# Nanobody mutations against an MmcQ-like protein

The nanobody covers a mostly helical surface of an MmcQ-like protein from Bacteroidota, where leucines and aromatic residues lie among charged side chains, many of them glutamates and lysines.

Target sequence: MDIESLREYCLSFPQTSECFPFDETTLVFKVAGKMFLYTDISNSTETWANVKCDPELAIELREKYPTVLPGYHANKKYWNTIQYSRVKDSLFKEWIRHSYLEVIKKLPRIQQEKILHQFEEMDNKK

Starting nanobody: QVQLQESGGGLVQPGGSLRLSCAASGFRFYLYTMNWVRQAPGEGREWVSSISVDGDETYYADSVKGRFTIARDNVKNTLYLLMDSLKSDDTAVYYCARSQLYGIPDPAKFDSWGQGTQVTVSS

Predicted structure:
């Protein structure tokens, strides 16, 4: 997956946005103002991104996949670093979706349900 | 109240085939990874197969690879396991289980379970 495809996928989810809040090379994706993915865009050949993960599942992913590392410059309990140029696109998309859902779980219940209804409307065209 | 209901188990001869189904309700099925796990008499639970939320990724235990096919229907909220070339070693209770994350074949990390359906492969 290249950076443009990553950007398109992250922005395909409801209430997402992108920004550079730290410097000119750290691209951040947010849902409802909360980060769910960030990446360094300065290296197109060694690509990695930080994603949120359930703490217990984060440890298991690191054990199973050599491309999954403890979060680089991030809270290692909740974040993994994914070397996503070395991961099958469909698998990395699953981990991005997980990160998005982990972030929205911590929002107020009403806001969670609003986002999930928007998600369903996009997928179902209802 | 998450509910998972397996069906389609039964008695089959070696070399035979079965299709298991798991009807899901009480949650947004299309947001979750789904898994099959089996437990033979006197054994621990053995992960069998996983399928990603969109069905684009499937993963199988080595013991069933090439013989079993996992599938899902997100419109009908149903998970399937097509079992071909069945052997006596496949005799077990088969469970449908939900998980939050694709790529972890660890039954201890699955968060909801069905009651199971018995598959018996008799010689």
């Amino acid at each position: 997956m290249d950076i443009e495809s990553l950007r398109e996928y992250c922005l395909s989810f409801p209430q997402t946005s992108e920004c550079f809040p730290f410097d000119e090379t750290t691209l951040v994706f947010k849902v409802a103002g909360k980060m769910f993915l960030y990446t360094d865009i300065s290296n197109s050949t060694e690509t990695w991104a930080n994603v949120k993960c359930d703490p217990e599942l984060a440890i298991e992913l690191r054990e199973k996949y050599p491309t999954v590392l403890p979060g680089y410059h991030a809270n290692k309990k909740y974040w993994n670093t994914i070397q996503y140029s070395r991961v099958k696109d469909s698998l990395f998309k699953e981990w991005i979706r997980h990160s998005y859902l982990e972030v929205i779980k911590k929002l107020p219940r009403i806001q969670q349900e609003k986002i999930l209804h928007q998600f369903e409307e996009m997928d179902n065209k209802k | 109240q998450v509910q998972l209901q397996e069906s389609g188990g039964g008695l089959v001869q070696p070399g035979g085939s079965l299709r298991l189904s798991c009807a899901a309700s009480g949650f947004r099925f299309y947001l979750y990874t789904m898994n099959w796990v089996r437990q033979a008499p006197g054994e621990g639970r053995e992960w069998v197969s996983s399928i990603s939320v969109d069905g684009d990724e499937t993963y199988y235990a080595d013991s069933v690879k090439g013989r079993f096919t996992i599938a899902r229907d997100n419109v009908k909220n149903t998970l399937y396991l097509l079992m071909d070339s069945l052997k006596s070693d496949d005799t077990a209770v088969y469970y449908c289980a939900r998980s939050q994350l694709y790529g972890i074949p660890d039954p201890a990390k699955f968060d909801s379970w069905g009651q199971g359906t018995q598959v018996t492969v008799s010689s």

All structures and binding outcomes here are computed, and only experiments could confirm them. Residues are numbered sequentially along each chain, not by an antibody scheme. Each design is made from the running best and compared with it.

## V53->T

V53->T, in CDR2, outperforms the starting nanobody in silico. Valine rests against target R97, whereas threonine sits against target E94 and hydrogen-bonds to it through both backbone and side chain. A hydroxyl probably suits this charged patch better than a methyl group. The mutation is carried forward.

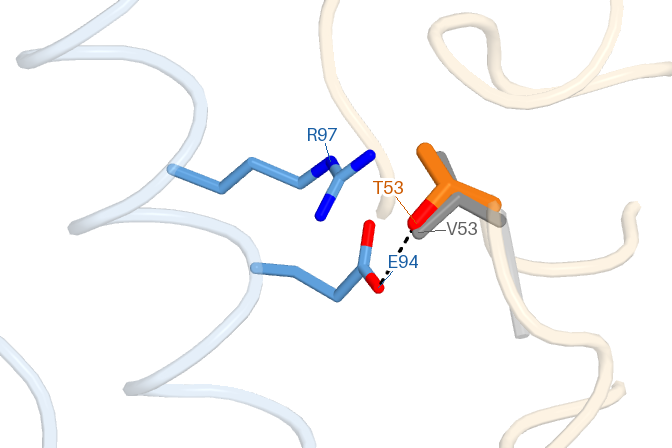
V53->T beside target E94 and R97, with the old side chain gray, the new one orange and target residues blue. Throughout, dashed lines are the polar contacts of just the one model drawn; the text follows the consensus of the predictions, so the two can differ.

## L31->S

L31->S, in CDR1, gives a poorer predicted binder. Leucine packs against target L101, which serine hardly reaches. The pose shifts and other contacts rearrange, with binder R28 losing its salt bridge to target E120. Leucine's nonpolar bulk may help seat the loop, and it stays.

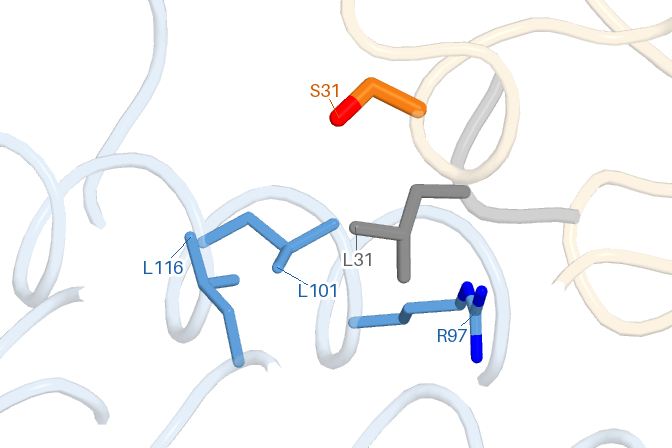
L31->S with target R97, L101 and L116.

## G103->F

With G103->F, in CDR3, the design ranks far worse. Glycine's backbone hydrogen-bonds to target Y65, but the variant cannot be placed reliably, so its contacts are unknown. The ring plausibly has no room here.

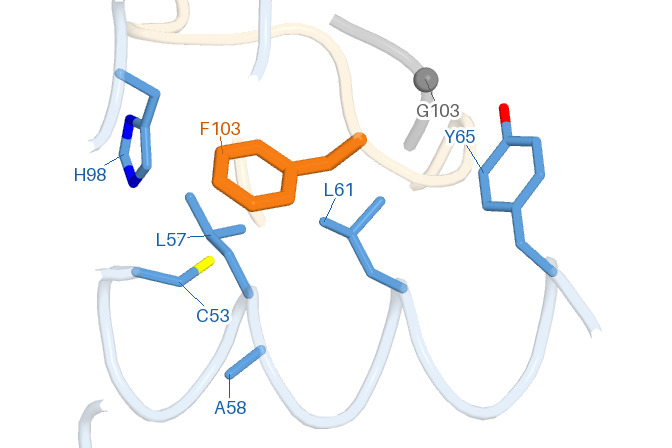
G103->F laid onto the earlier pose, among target C53, L57, A58, L61, Y65 and H98.

## E57->D

E57->D, in CDR2, makes the nanobody more likely to bind, by the model. Aspartate keeps the salt bridge to target K88 and the hydrogen bond and packing with target S90, giving up only the packing against K88. The shorter side chain may hold the same polar contacts with less flexibility to lose. It joins the running best.

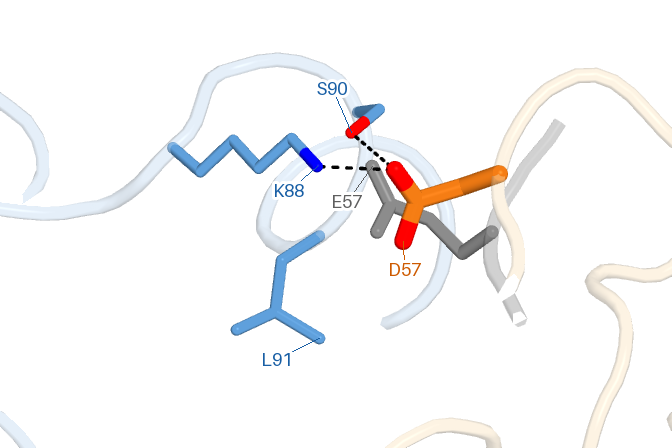
E57->D near target K88, S90 and L91.

## Y30->F/K109->H

The pair Y30->F/K109->H ranks better. In CDR1, phenylalanine loses tyrosine's hydrogen bond to the target L116 backbone, keeps the contacts with target R97, F119 and E120, and adds D123. Binder L31 also gains contact with target F119.

In CDR3, histidine gives up lysine's salt bridges to target E56 and E60, and packs against both residues and L57. Both mutations are kept, though neither can be credited alone.

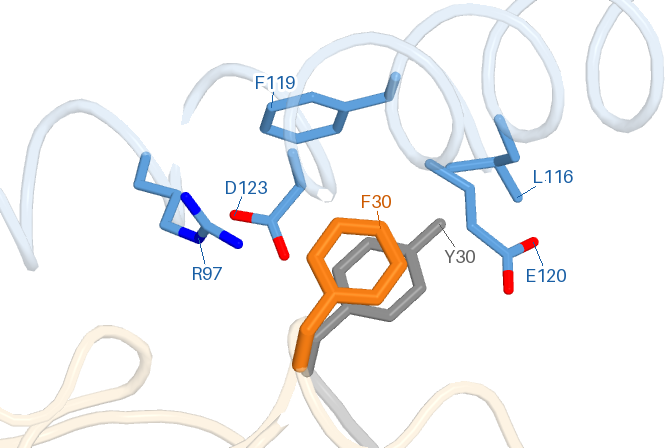
Y30->F with target R97, L116, F119, E120 and D123.

## G103->V

G103->V underperforms by a wide margin in silico. Valine touches target E60 and L61, but the backbone hydrogen bond to target Y65 disappears. So do the backbone bonds from binder T53 and Q100 to target E94 and H98, and binder R28's salt bridge to target E120. A side chain here seems to disturb the fit well beyond its own loop.

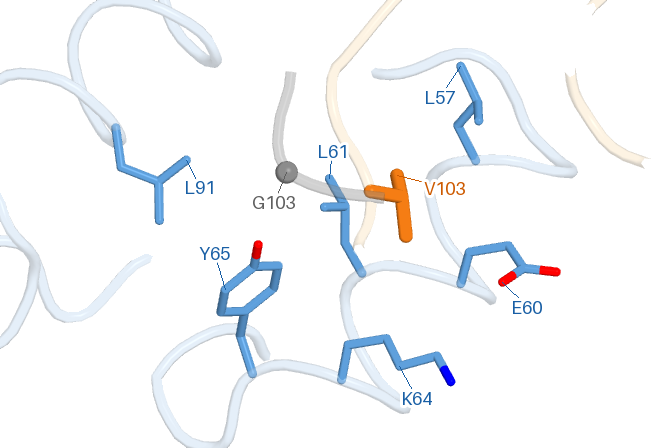
G103->V among target L57, E60, L61, K64, Y65 and L91.

## P105->Y

P105->Y, in CDR3, yields a better predicted binder and is carried forward. Both residues lie against target K64, while binder L101 loses contact with target W95. An aromatic ring can cover more of a lysine's aliphatic chain, but the contacts do not establish the reason for the gain.

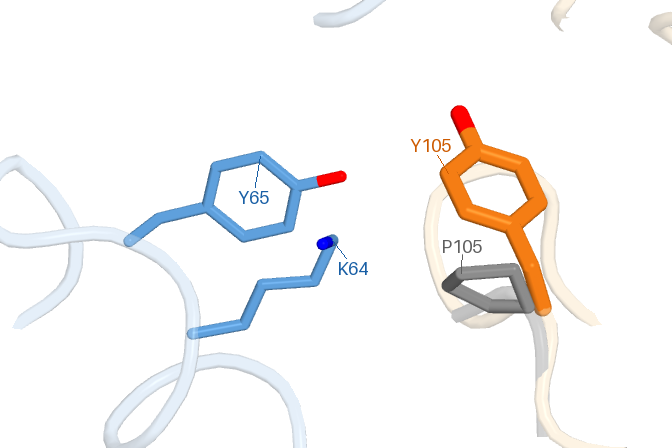
P105->Y beside target K64 and Y65.

## H109->Y

H109->Y ranks about level with the running best. Tyrosine touches the same target residues, E56, L57 and E60, and adds a hydrogen bond to E60, while binder Q100 gains one to target K105. Such bonds may do little more than replace bonds to water. Histidine stays.

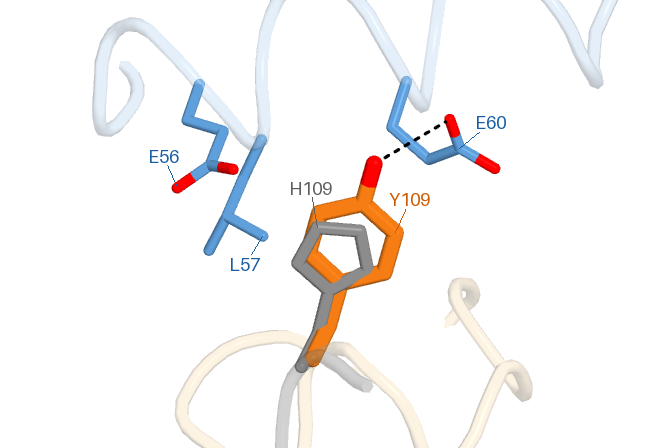
H109->Y against target E56, L57 and E60.

## L101->W

By the model, L101->W in the binder's CDR3 is far less likely to bind. Leucine nestles among target L57, L61 and H98. Tryptophan instead meets target D54, E56 and L57, and binder I104 and H109 both lose their hold on L57. The indole appears too large for the nonpolar site and ends up at its acidic edge.

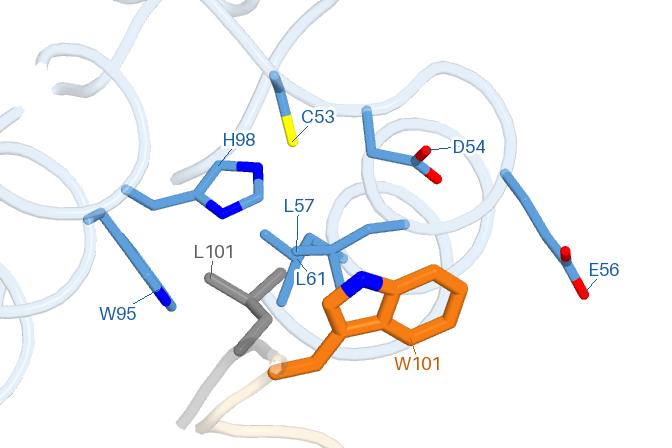
Binder L101->W with target C53, D54, E56, L57, L61, W95 and H98.

## L31->Y

L31->Y ranks worse. Tyrosine still touches target L101, and it packs against target L116 and hydrogen-bonds to its backbone, but leucine's contact with target F119 is gone. This hydrophobic patch probably prefers a more compact, nonpolar side chain.

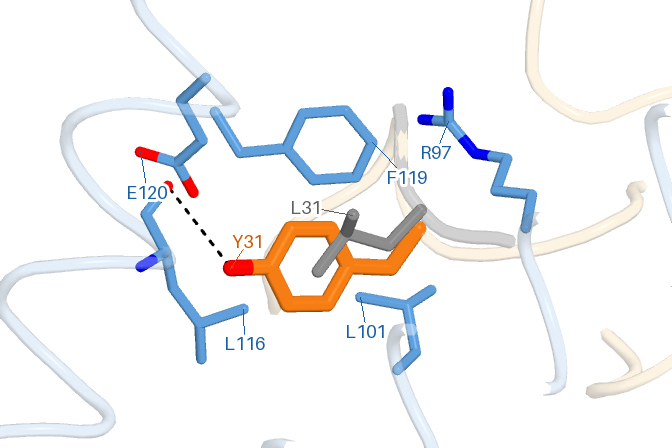
L31->Y near target R97, L101, L116, F119 and E120.

## Y102->L

Y102->L, in CDR3, underperforms in silico. Leucine preserves the packing against target L91 and E94 and the backbone hydrogen bond to target W95, so no lost partner explains the drop. A flat ring may simply cover this surface better.

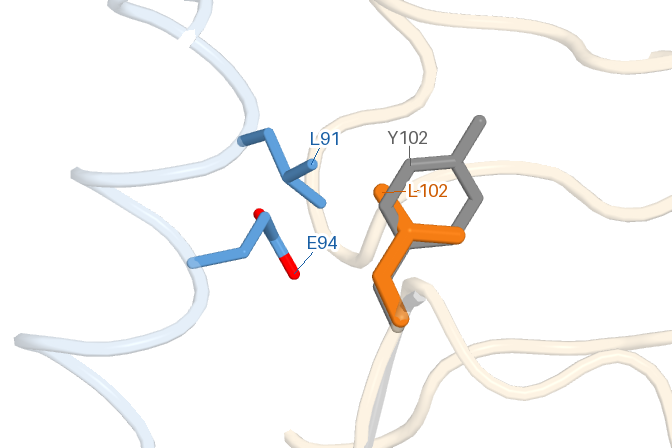
Y102->L against target L91 and E94.

## S52->P

S52->P, in CDR2, leaves predicted binding essentially unchanged. Proline rests against target E94 as serine does, suggesting that the hydroxyl matters little. The running best keeps serine.

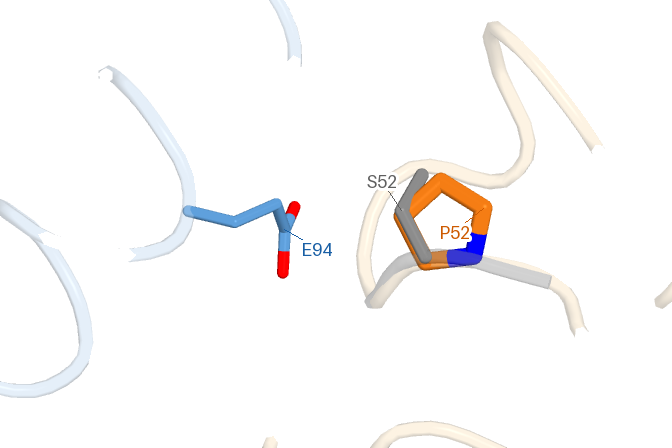
S52->P beside target E94.

## T53->V

The reversion T53->V makes a far poorer predicted binder. In the running best, threonine's side chain hydrogen-bonds to target E94 and R97. Valine loses those bonds while retaining the packing on both and the backbone bond to E94. Because the two side chains are nearly the same shape, the result points to the hydroxyl.

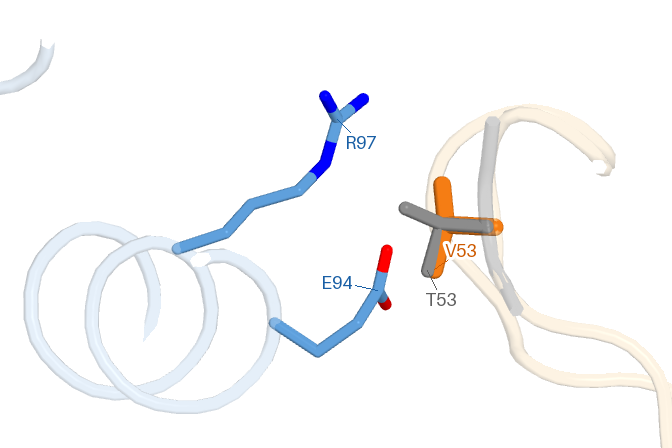
T53->V with target E94 and R97.

## L31->V/Y102->F

Together, L31->V/Y102->F rank about the same as the running best, and neither is kept. Valine holds on to target L101 but not F119. Phenylalanine reproduces tyrosine's contacts with target L91, E94 and W95. Both look tolerable, although opposing effects could be cancelling.

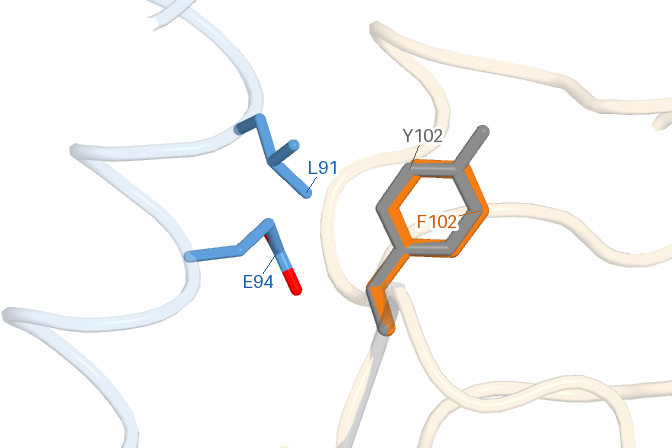
Y102->F against target L91 and E94.

## S52->Y

S52->Y ranks far worse and is dropped. Serine lies against target E94, whereas the tyrosine variant yields no trustworthy complex. Since compact proline is tolerated, crowding is a likely cause.

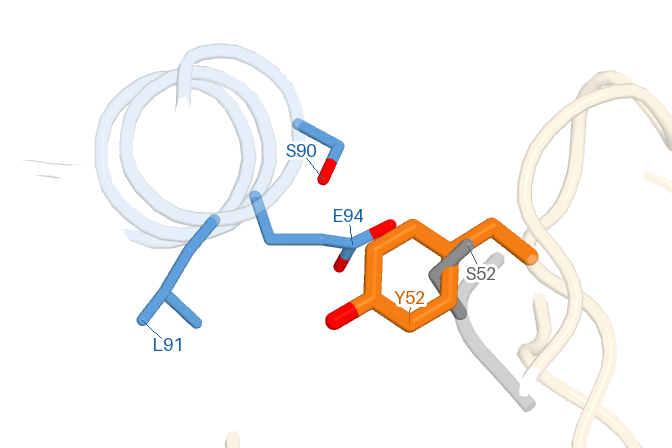
S52->Y near target S90, L91 and E94.

## Y30->F/V53->T/E57->D/P105->Y/K109->H

The best design overall carries these five mutations. It ranks far better than the start, and its interface is predicted with confidence.

Final nanobody: QVQLQESGGGLVQPGGSLRLSCAASGFRFFLYTMNWVRQAPGEGREWVSSISTDGDDTYYADSVKGRFTIARDNVKNTLYLLMDSLKSDDTAVYYCARSQLYGIYDPAHFDSWGQGTQVTVSS

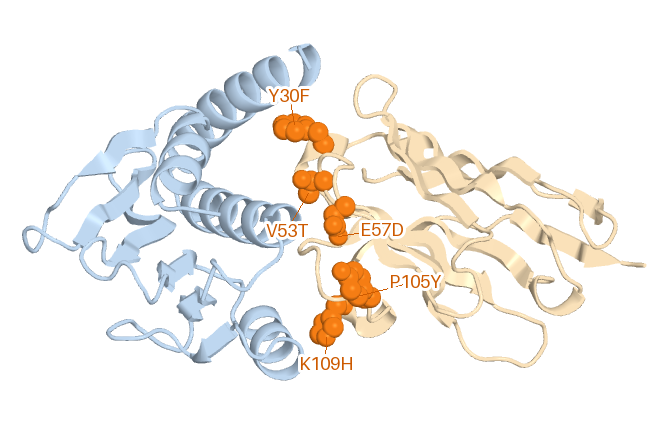
The final complex, with the target pale blue, the binder pale orange and side chains that differ from the start as orange spheres.

The predictions favor a CDR3 that fits closely against target L57, L61 and L91. That means leucine at binder position 101, an aromatic ring at 102 and glycine at 103, alongside the unvaried I104. Tyrosine is preferred to proline at 105, against target K64, and histidine or tyrosine serves at 109.

In CDR2, they favor short side chains facing the target's charged residues: a compact one at 52, threonine at 53 to hydrogen-bond with target E94 and R97, and aspartate at 57 to pair with target K88. In CDR1, a medium-sized aliphatic residue at 31 suits target L101 and F119, while phenylalanine at 30 is supported only together with the mutation at 109.

The binder changes to avoid, by the model, are bulk at 52, 101 or 103, loss of the hydroxyl at 53, loss of the ring at 102, and serine or tyrosine at 31.